An isoleucine on a helix of the copper chaperone CopZ, from an unclassified Massilia, lies among hydrophobic and charged neighbors at the site addressed here by an antibody Fv. All structures and binding effects are computed estimates that only experiment could confirm.

The target sequence is: MIHHSLQLASVLDVAGVIKVMDALRAVPGVDAVEAVSGERVVEVRFDQNRTSPQELGTVLARSGYPQQATRHAGGSCCGGCGG

The starting antibody is: VH: QVQLVQSGAEVKKPGSSVKVSCRASGGFDSDDGISWVRQAPGQGLEWMGGILLSDGTAHYAQKFQGRVTITADASTSTAYMELSSLRSEDTAVYYCARVVSYNRPGSGKYAYLIDYWGQGTLVTVSS VL: AIRMTQSPSSVSASVGDRVTITCRASQSISNYLAWYQQKPGKAPKLLIYSASRLASGVPSRFSGSGSGTDFTLTISSLQPEDFATYYCQQNYDLPLTFGPGTKVDIK

Modelled complex:
């Protein structure tokens, strides 16, 4: 069992908590899901032999709850810096 | 954040009809619905019915079947409740409320959460 | 229709008191139960959903518990702004039904 935190692009309201928990709990291999309204973090415990963070992220995106875009190390400076 | 703004108070004679509007701002998703709940003076809350915005399907409590019509206009994010053949016991505050529908796991059925309420509309029926 | 009952119908309490309100459904509704707070002249406000989950901005002194047919709302330390009427409501099946309410008054 793996514990993983998913960072969503948007803050969850009550409806969002319900829909996110519903969607993830339906995925085979997911043992526990926790989310709190007013936050953008979803905690999930799952069997790594049955599912993955990538699959869980895809399920959330399909449900209208995409994850926050990741940033590269050194991020804000690299693309536009004078150098 | 969802805000529900209802039309103003009304005074009606017995036998007439009333139509209350409820405009939603701040975002309606296609999965959302609107319920109507009334509260007579000094009394509790009574669900009248609701409508799902996804397909325009309305559901009514049996007590109000035949007297209430609930509709929605998605282009203006507005729901309406019309109650006909008014009687003095229909004097109440009428609330609209946002409904979130979601699957009940393993059952093939839905649950319906009311999460935001309008300010209420007082309808007084007097002769 | 699923019948909802509440107990007590009213309670007189002091600021700082622990207040417990119970709600019973006429059949199992799993955890599909919400609690609402209503102050005079105001619309109800969602406090608890899914029997035990706090709605946004609700103080942690409010808690809900139960599943099946028996549910409890607890206010651990009553504050002046908590004097209101509290309703449970099942959202398991249509028609949606409310409990008759519990009025919490200052002693």
């Amino acid at each position: 069992m793996i514990h993983h935190s998913l960072q969503l692009a948007s803050v969850l309201d009550v409806a969002g908590v319900i829909k996110v928990m519903d969607a993830l709990r339906a995925v085979p291999g997911v043992d526990a899901v926790e989310a709190v309204s007013g936050e953008r973090v979803v905690e999930v415990r799952f069997d790594q032999n049955r599912t993955s963070p990538q699959e869980l992220g895809t399920v959330l995106a399909r449900s209208g709850y995409p994850q926050q875009a990741t940033r590269h190390a050194g991020g804000s400076c690299c693309g536009g810096c004078g150098g | 954040q969802v805000q529900l703004v209802q039309s103003g108070a009304e005074v009606k004679k017995p036998g007439s009809s009333v139509k209350v509007s409820c405009r939603a701002s701040g975002g309606f998703d296609s999965d959302d619905g609107i319920s109507w709940v009334r509260q007579a003076p000094g009394q509790g809350l009574e669900w009248m019915g609701g409508i799902l915005l996804s397909d325009g399907t309305a559901h009514y409590a049996q007590k109000f079947q035949g007297r209430v019509t609930i509709t929605a206009d998605a282009s203006t994010s507005t729901a309406y409740m019309e109650l006909s053949s008014l009687r003095s016991e229909d004097t109440a505050v009428y609330y609209c409320a946002r409904v979130v529908s979601y699957n009940r796991p393993g059952s093939g059925k839905y649950a319906y959460l009311i999460d935001y309420w309008g300010q209420g509309t007082l309808v007084t029926v007097s002769s | 229709a699923i019948r909802m009952t509440q107990s007590p119908s009213s309670v007189s309490a002091s600021v700082g008191d622990r207040v417990t309100i119970t709600c019973r459904a006429s059949q199992s509704i799993s955890n599909y139960l919400a609690w609402y707070q209503q102050k005079p002249g105001k619309a109800p406000k969602l406090l608890i959903y899914s029997a035990s989950r706090l709605a946004s901005g609700v103080p942690s002194r409010f808690s809900g518990s139960g599943s099946g047919t028996d549910f409890t709302l607890t206010i651990s330390s009553l504050q002046p702004e908590d004097f209101a009427t509290y309703y449970c409501q099942q959202n398991y099946d249509l028609p949606l039904t409310f409990g008759p309410g519990t009025k919490v008054d200052i002693k």

Numbering runs sequentially along each chain, not by an antibody convention. Antibody residues are labeled heavy-chain or light-chain. Each trial mutates the reference, meaning the best design so far.

## Trial 1: heavy-chain R98L

Due to heavy-chain R98L, the predicted interaction is severely undermined. The arginine, in CDR-H3, forms a salt bridge with target D13. Leucine has no charge to offer that aspartate, which may explain why the variant finds no reliable binding pose.

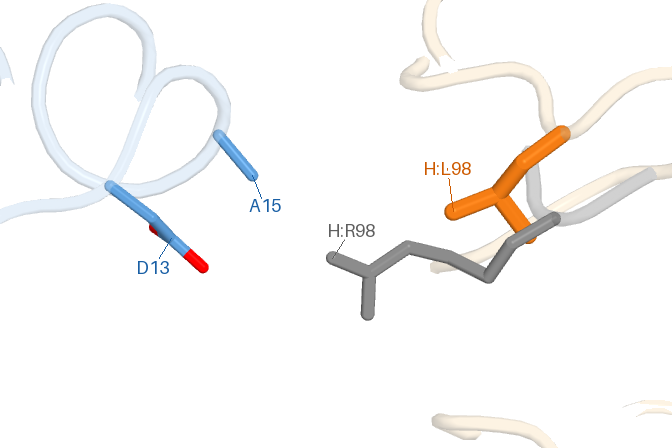
Heavy-chain R98L near target D13 and A15, with the old side chain gray, the new one orange and target residues blue. Dashes in these pictures mark polar contacts in a single prediction; the discussion ignores those that don't recur across predictions.

## Trial 2: light-chain R53N

With light-chain R53N, the predicted affinity falls. This CDR-L2 arginine rests against target M21, pairs with E34 and hydrogen-bonds to the A35 backbone. Asparagine is neutral and probably too short to span these partners, and the complex cannot be modeled with confidence.

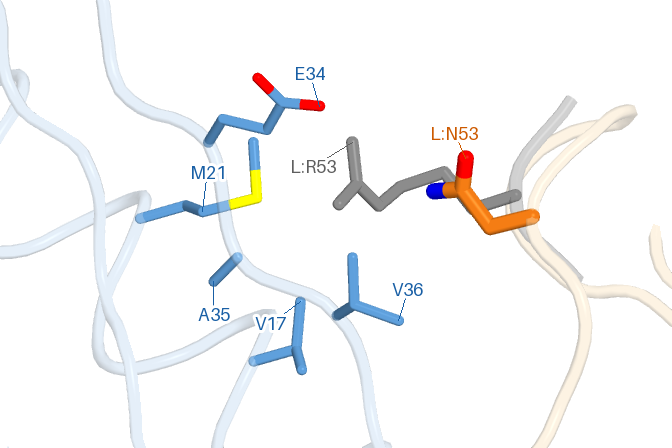
Light-chain R53N with target V17, M21, E34, A35 and V36.

## Trial 3: light-chain Y49R

When light-chain Y49R is modeled, the complex is greatly destabilized. The framework tyrosine covers target V14 and I18, whereas the arginine variant has no dependable pose. A flexible, charged side chain is presumably a poor substitute for a ring on this nonpolar surface.

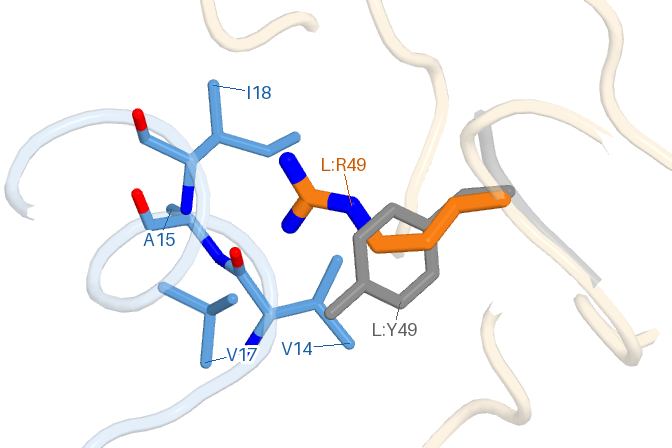
Light-chain Y49R, laid onto the reference pose, with target V14, A15, V17 and I18.

## Trial 4: heavy-chain L113H

Taken on its own, heavy-chain L113H is predicted to disfavor binding strongly. The CDR-H3 leucine makes a hydrophobic contact with target I18. Histidine is flatter and more polar, likely a worse match for isoleucine, and the variant's placement is uncertain.

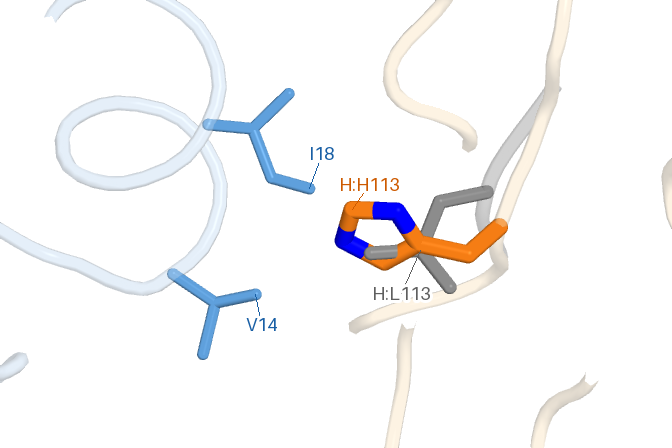
Heavy-chain L113H, laid onto the reference pose, with target V14 and I18.

## Trial 5: heavy-chain L113N

Due to heavy-chain L113N, the modeled interaction is badly weakened, and no convincing pose emerges. Asparagine branches much as leucine does, but ends in a polar amide. Together with the histidine result, this suggests that target I18 needs a nonpolar partner here.

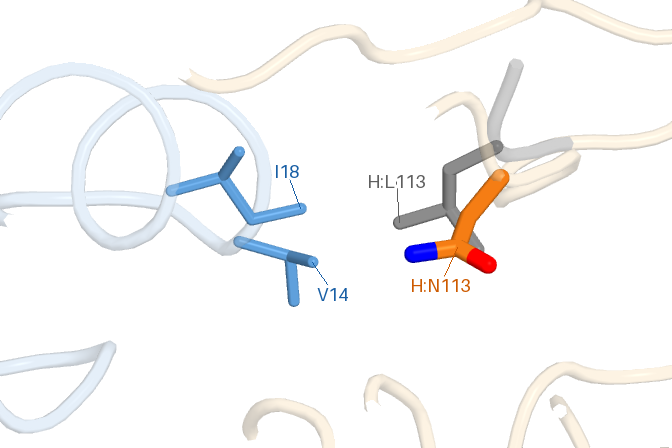
Heavy-chain L113N, laid onto the reference pose, with target V14 and I18.

## Trial 6: heavy-chain R98F

With heavy-chain R98F, the expected affinity falls sharply. Phenylalanine supplies bulk but cannot form the salt bridge to target D13, and the pose is unreliable. Both hydrophobic replacements fare poorly, pointing to a need for arginine's charge or polarity.

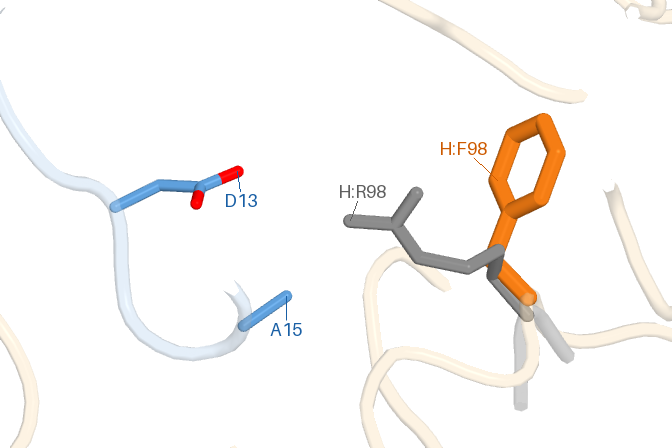
Heavy-chain R98F, laid onto the reference pose, with target D13 and A15.

## Trial 7: heavy-chain Y102Q

When heavy-chain Y102Q is modeled, the complex is greatly stabilized. Glutamine keeps the tyrosine's contact with target I18, while its CDR-H3 neighbors gain contacts: heavy-chain V100 with I18, and heavy-chain N103 with target D22. The slimmer side chain may let the loop settle against the helix. This variant becomes the reference.

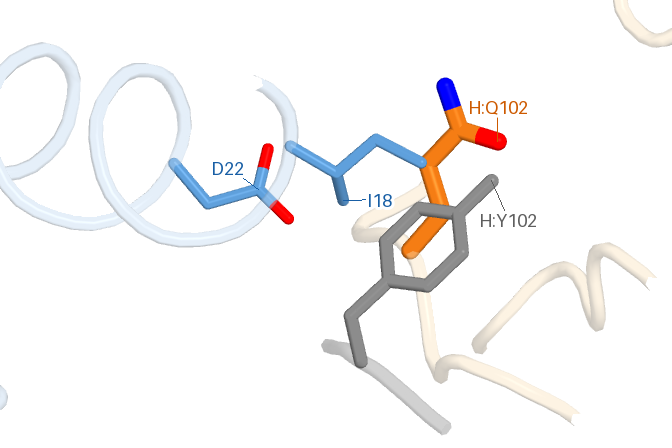
Heavy-chain Y102Q with target I18 and D22.

## Trial 8: heavy-chain V100F

Taken on its own, heavy-chain V100F appears strongly unfavorable for predicted binding. Valine contacts target A15 and I18, but phenylalanine retains only A15. The salt bridge between heavy-chain D32 and target K19 also disappears, suggesting that the larger ring displaces its surroundings.

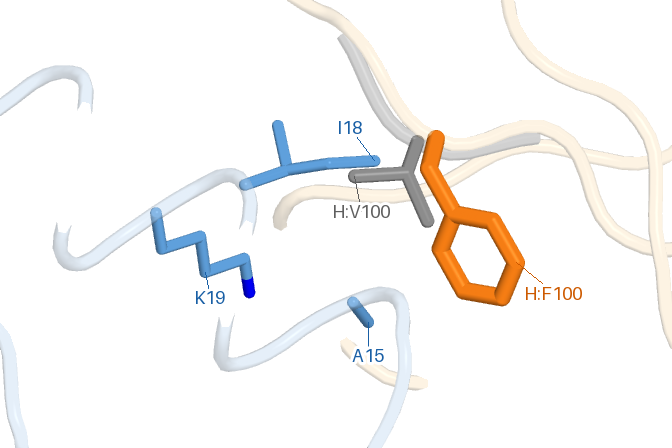
Heavy-chain V100F with target A15, I18 and K19.

## Trial 9: light-chain A55L

Due to light-chain A55L, the computed interaction is severely undermined. The CDR-L2 alanine only grazes target V14 and S37. Leucine presses against V14, and light-chain S56 gains packing against S37. However, light-chain L46 loses V14, light-chain Y49 loses target I18, and light-chain L54 loses its backbone hydrogen bond to S37. The added bulk seems to wedge established partners apart.

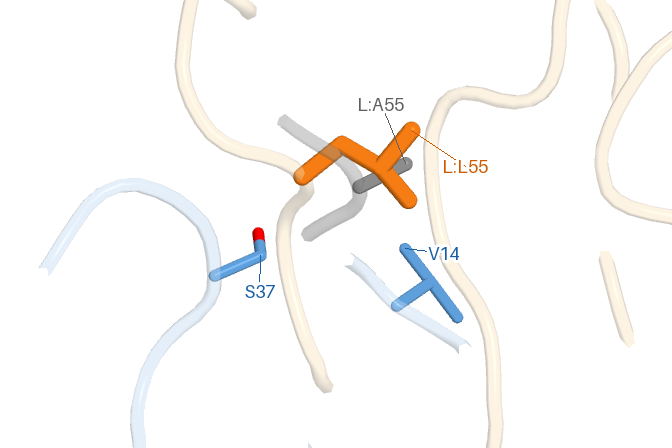
Light-chain A55L with target V14 and S37.

## Trial 10: light-chain Y49M

With light-chain Y49M, the predicted affinity drops steeply. Tyrosine lies against target V14 and I18, while the methionine variant cannot be placed reliably. Hydrophobicity alone seems insufficient, perhaps because a flexible chain lacks the ring's broad, rigid face.

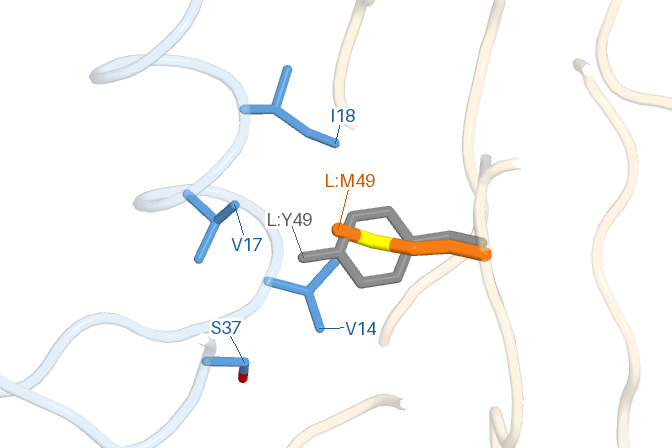
Light-chain Y49M with target V14, V17, I18 and S37.

## Trial 11: heavy-chain S101T

When heavy-chain S101T is modeled, the complex is essentially unaffected. Serine and threonine both only skim target I18 and D22, so the extra methyl group in CDR-H3 probably meets little. The reference keeps serine.

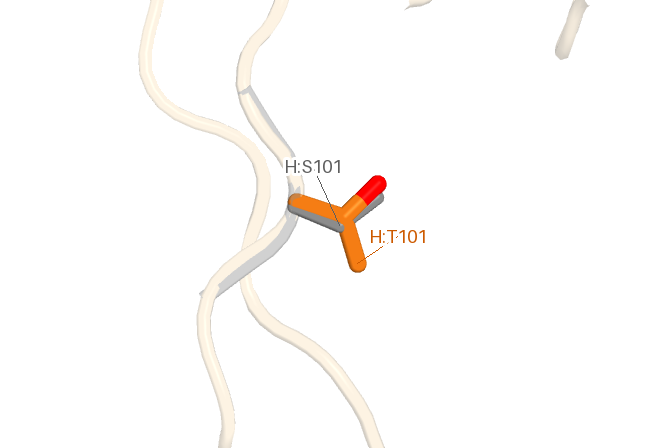
Heavy-chain S101T, with no target residue near enough to be drawn.

## Trial 12: light-chain Y49F

Taken on its own, light-chain Y49F is predicted to favor binding. Phenylalanine preserves the contacts with target V14 and I18 and adds V17, although the backbone hydrogen bond from light-chain L54 to target S37 is lost. Removing the hydroxyl plausibly lets the ring fit this hydrophobic patch better. The mutation joins heavy-chain Y102Q in the reference.

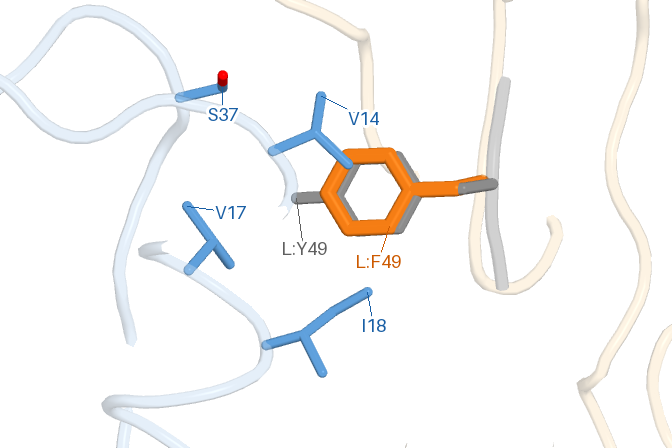
Light-chain Y49F with target V14, V17, I18 and S37.

## Trial 13: light-chain F49L

Due to light-chain F49L, the predicted interaction is much weaker. Leucine still meets target V14 and I18 but misses V17. Tyrosine also lacks that contact, so the size of the penalty may owe more to losing the aromatic face.

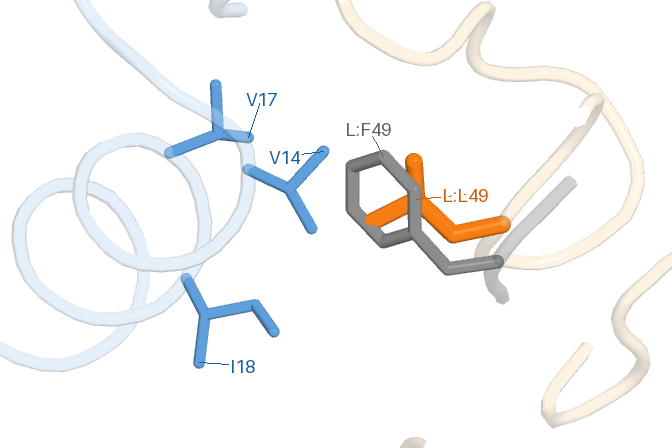
Light-chain F49L with target V14, V17 and I18.

## Trial 14: heavy-chain Q102Y

With heavy-chain Q102Y, the computed affinity falls markedly. Both side chains touch target I18, so the contacts alone do not explain the difference. The reversal does show that the preference for glutamine persists alongside light-chain F49.

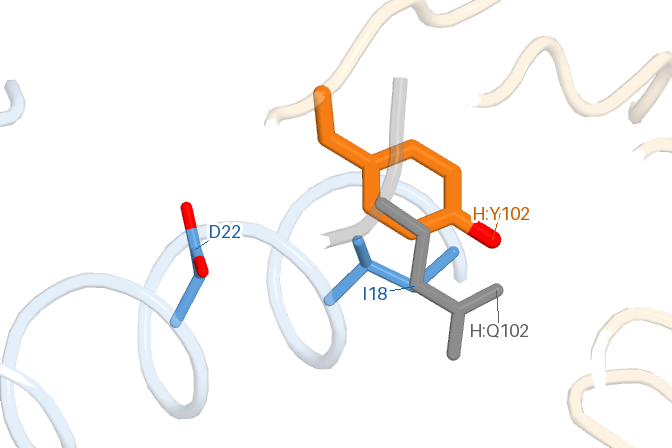
Heavy-chain Q102Y with target I18 and D22.

## Trial 15: light-chain F49G

When light-chain F49G is modeled, the complex is profoundly destabilized, leaving no trustworthy pose. Glycine removes the side chain that covers target V14, V17 and I18, presumably opening a gap in the hydrophobic interface.

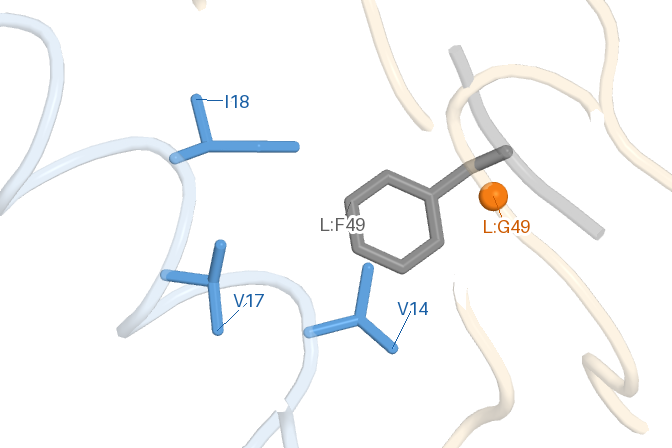
Light-chain F49G with target V14, V17 and I18.

## Trial 16: heavy-chain S101H

Taken on its own, heavy-chain S101H appears neutral for predicted binding. Like serine, histidine makes only marginal contact with target I18 and D22. The position seems to have room to spare, and the reference is unchanged.

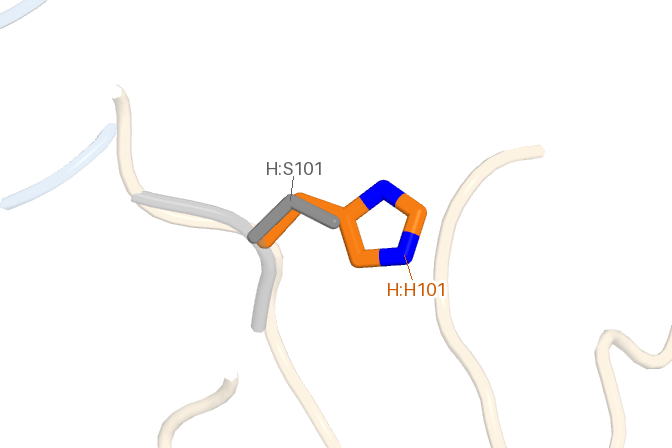
Heavy-chain S101H, with no target residue near enough to be drawn.

## Trial 17: light-chain A55G

Due to its light-chain A55G mutation, this variant shows no appreciable change in the predicted interaction. Glycine, like alanine, only brushes target V14 and S37. Set beside the leucine result, this suggests that smallness matters more than the methyl group. Alanine is retained.

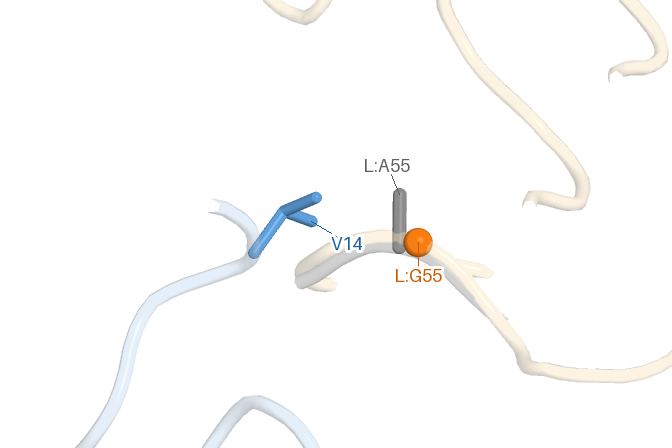
Light-chain A55G with target V14.

## What the target asks of a binder

The best design carries heavy-chain Y102Q and light-chain Y49F, and is predicted to bind far better than the starting antibody, with a confidently modeled interface.

Its sequence is: VH: QVQLVQSGAEVKKPGSSVKVSCRASGGFDSDDGISWVRQAPGQGLEWMGGILLSDGTAHYAQKFQGRVTITADASTSTAYMELSSLRSEDTAVYYCARVVSQNRPGSGKYAYLIDYWGQGTLVTVSS VL: AIRMTQSPSSVSASVGDRVTITCRASQSISNYLAWYQQKPGKAPKLLIFSASRLASGVPSRFSGSGSGTDFTLTISSLQPEDFATYYCQQNYDLPLTFGPGTKVDIK

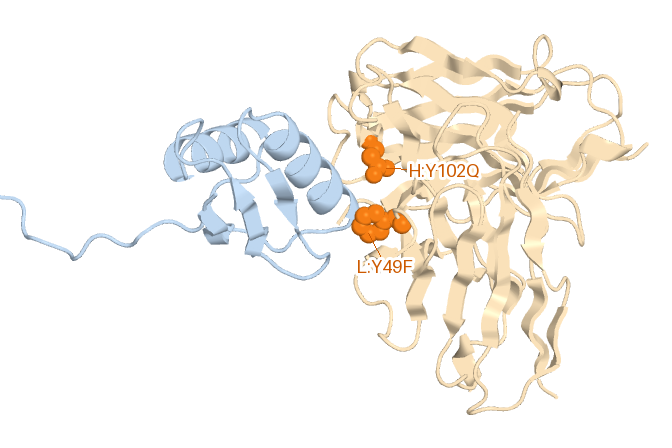
The whole final complex, with the target pale blue, the antibody pale orange and side chains that differ from the start as orange spheres.

The predictions favor close hydrophobic packing on target V14, A15, V17 and I18. They call for an aromatic ring at light-chain 49, preferably phenylalanine, a nonpolar leucine at heavy-chain 113, a compact valine at heavy-chain 100, and glutamine over tyrosine at heavy-chain 102. Light-chain L46 adds to the cover on V14.

Around this patch, the models favor complementary charges and hydrogen bonds. Light-chain R53 reaches target E34 and the A35 backbone, despite lying near the like-charged target R25. Heavy-chain D29 and D32 pair with target K19, heavy-chain N103 meets target D22, and light-chain S56 bonds to target S37. Arginine is also preferred at heavy-chain 98, although its initial salt bridge to target D13 is not among the final contacts.

Heavy-chain 101 tolerates the replacements tried, without predicted gain. The models disfavor extra bulk at light-chain 55 or heavy-chain 100, polar side chains at heavy-chain 113, removal of either tested arginine, and loss of the ring at light-chain 49.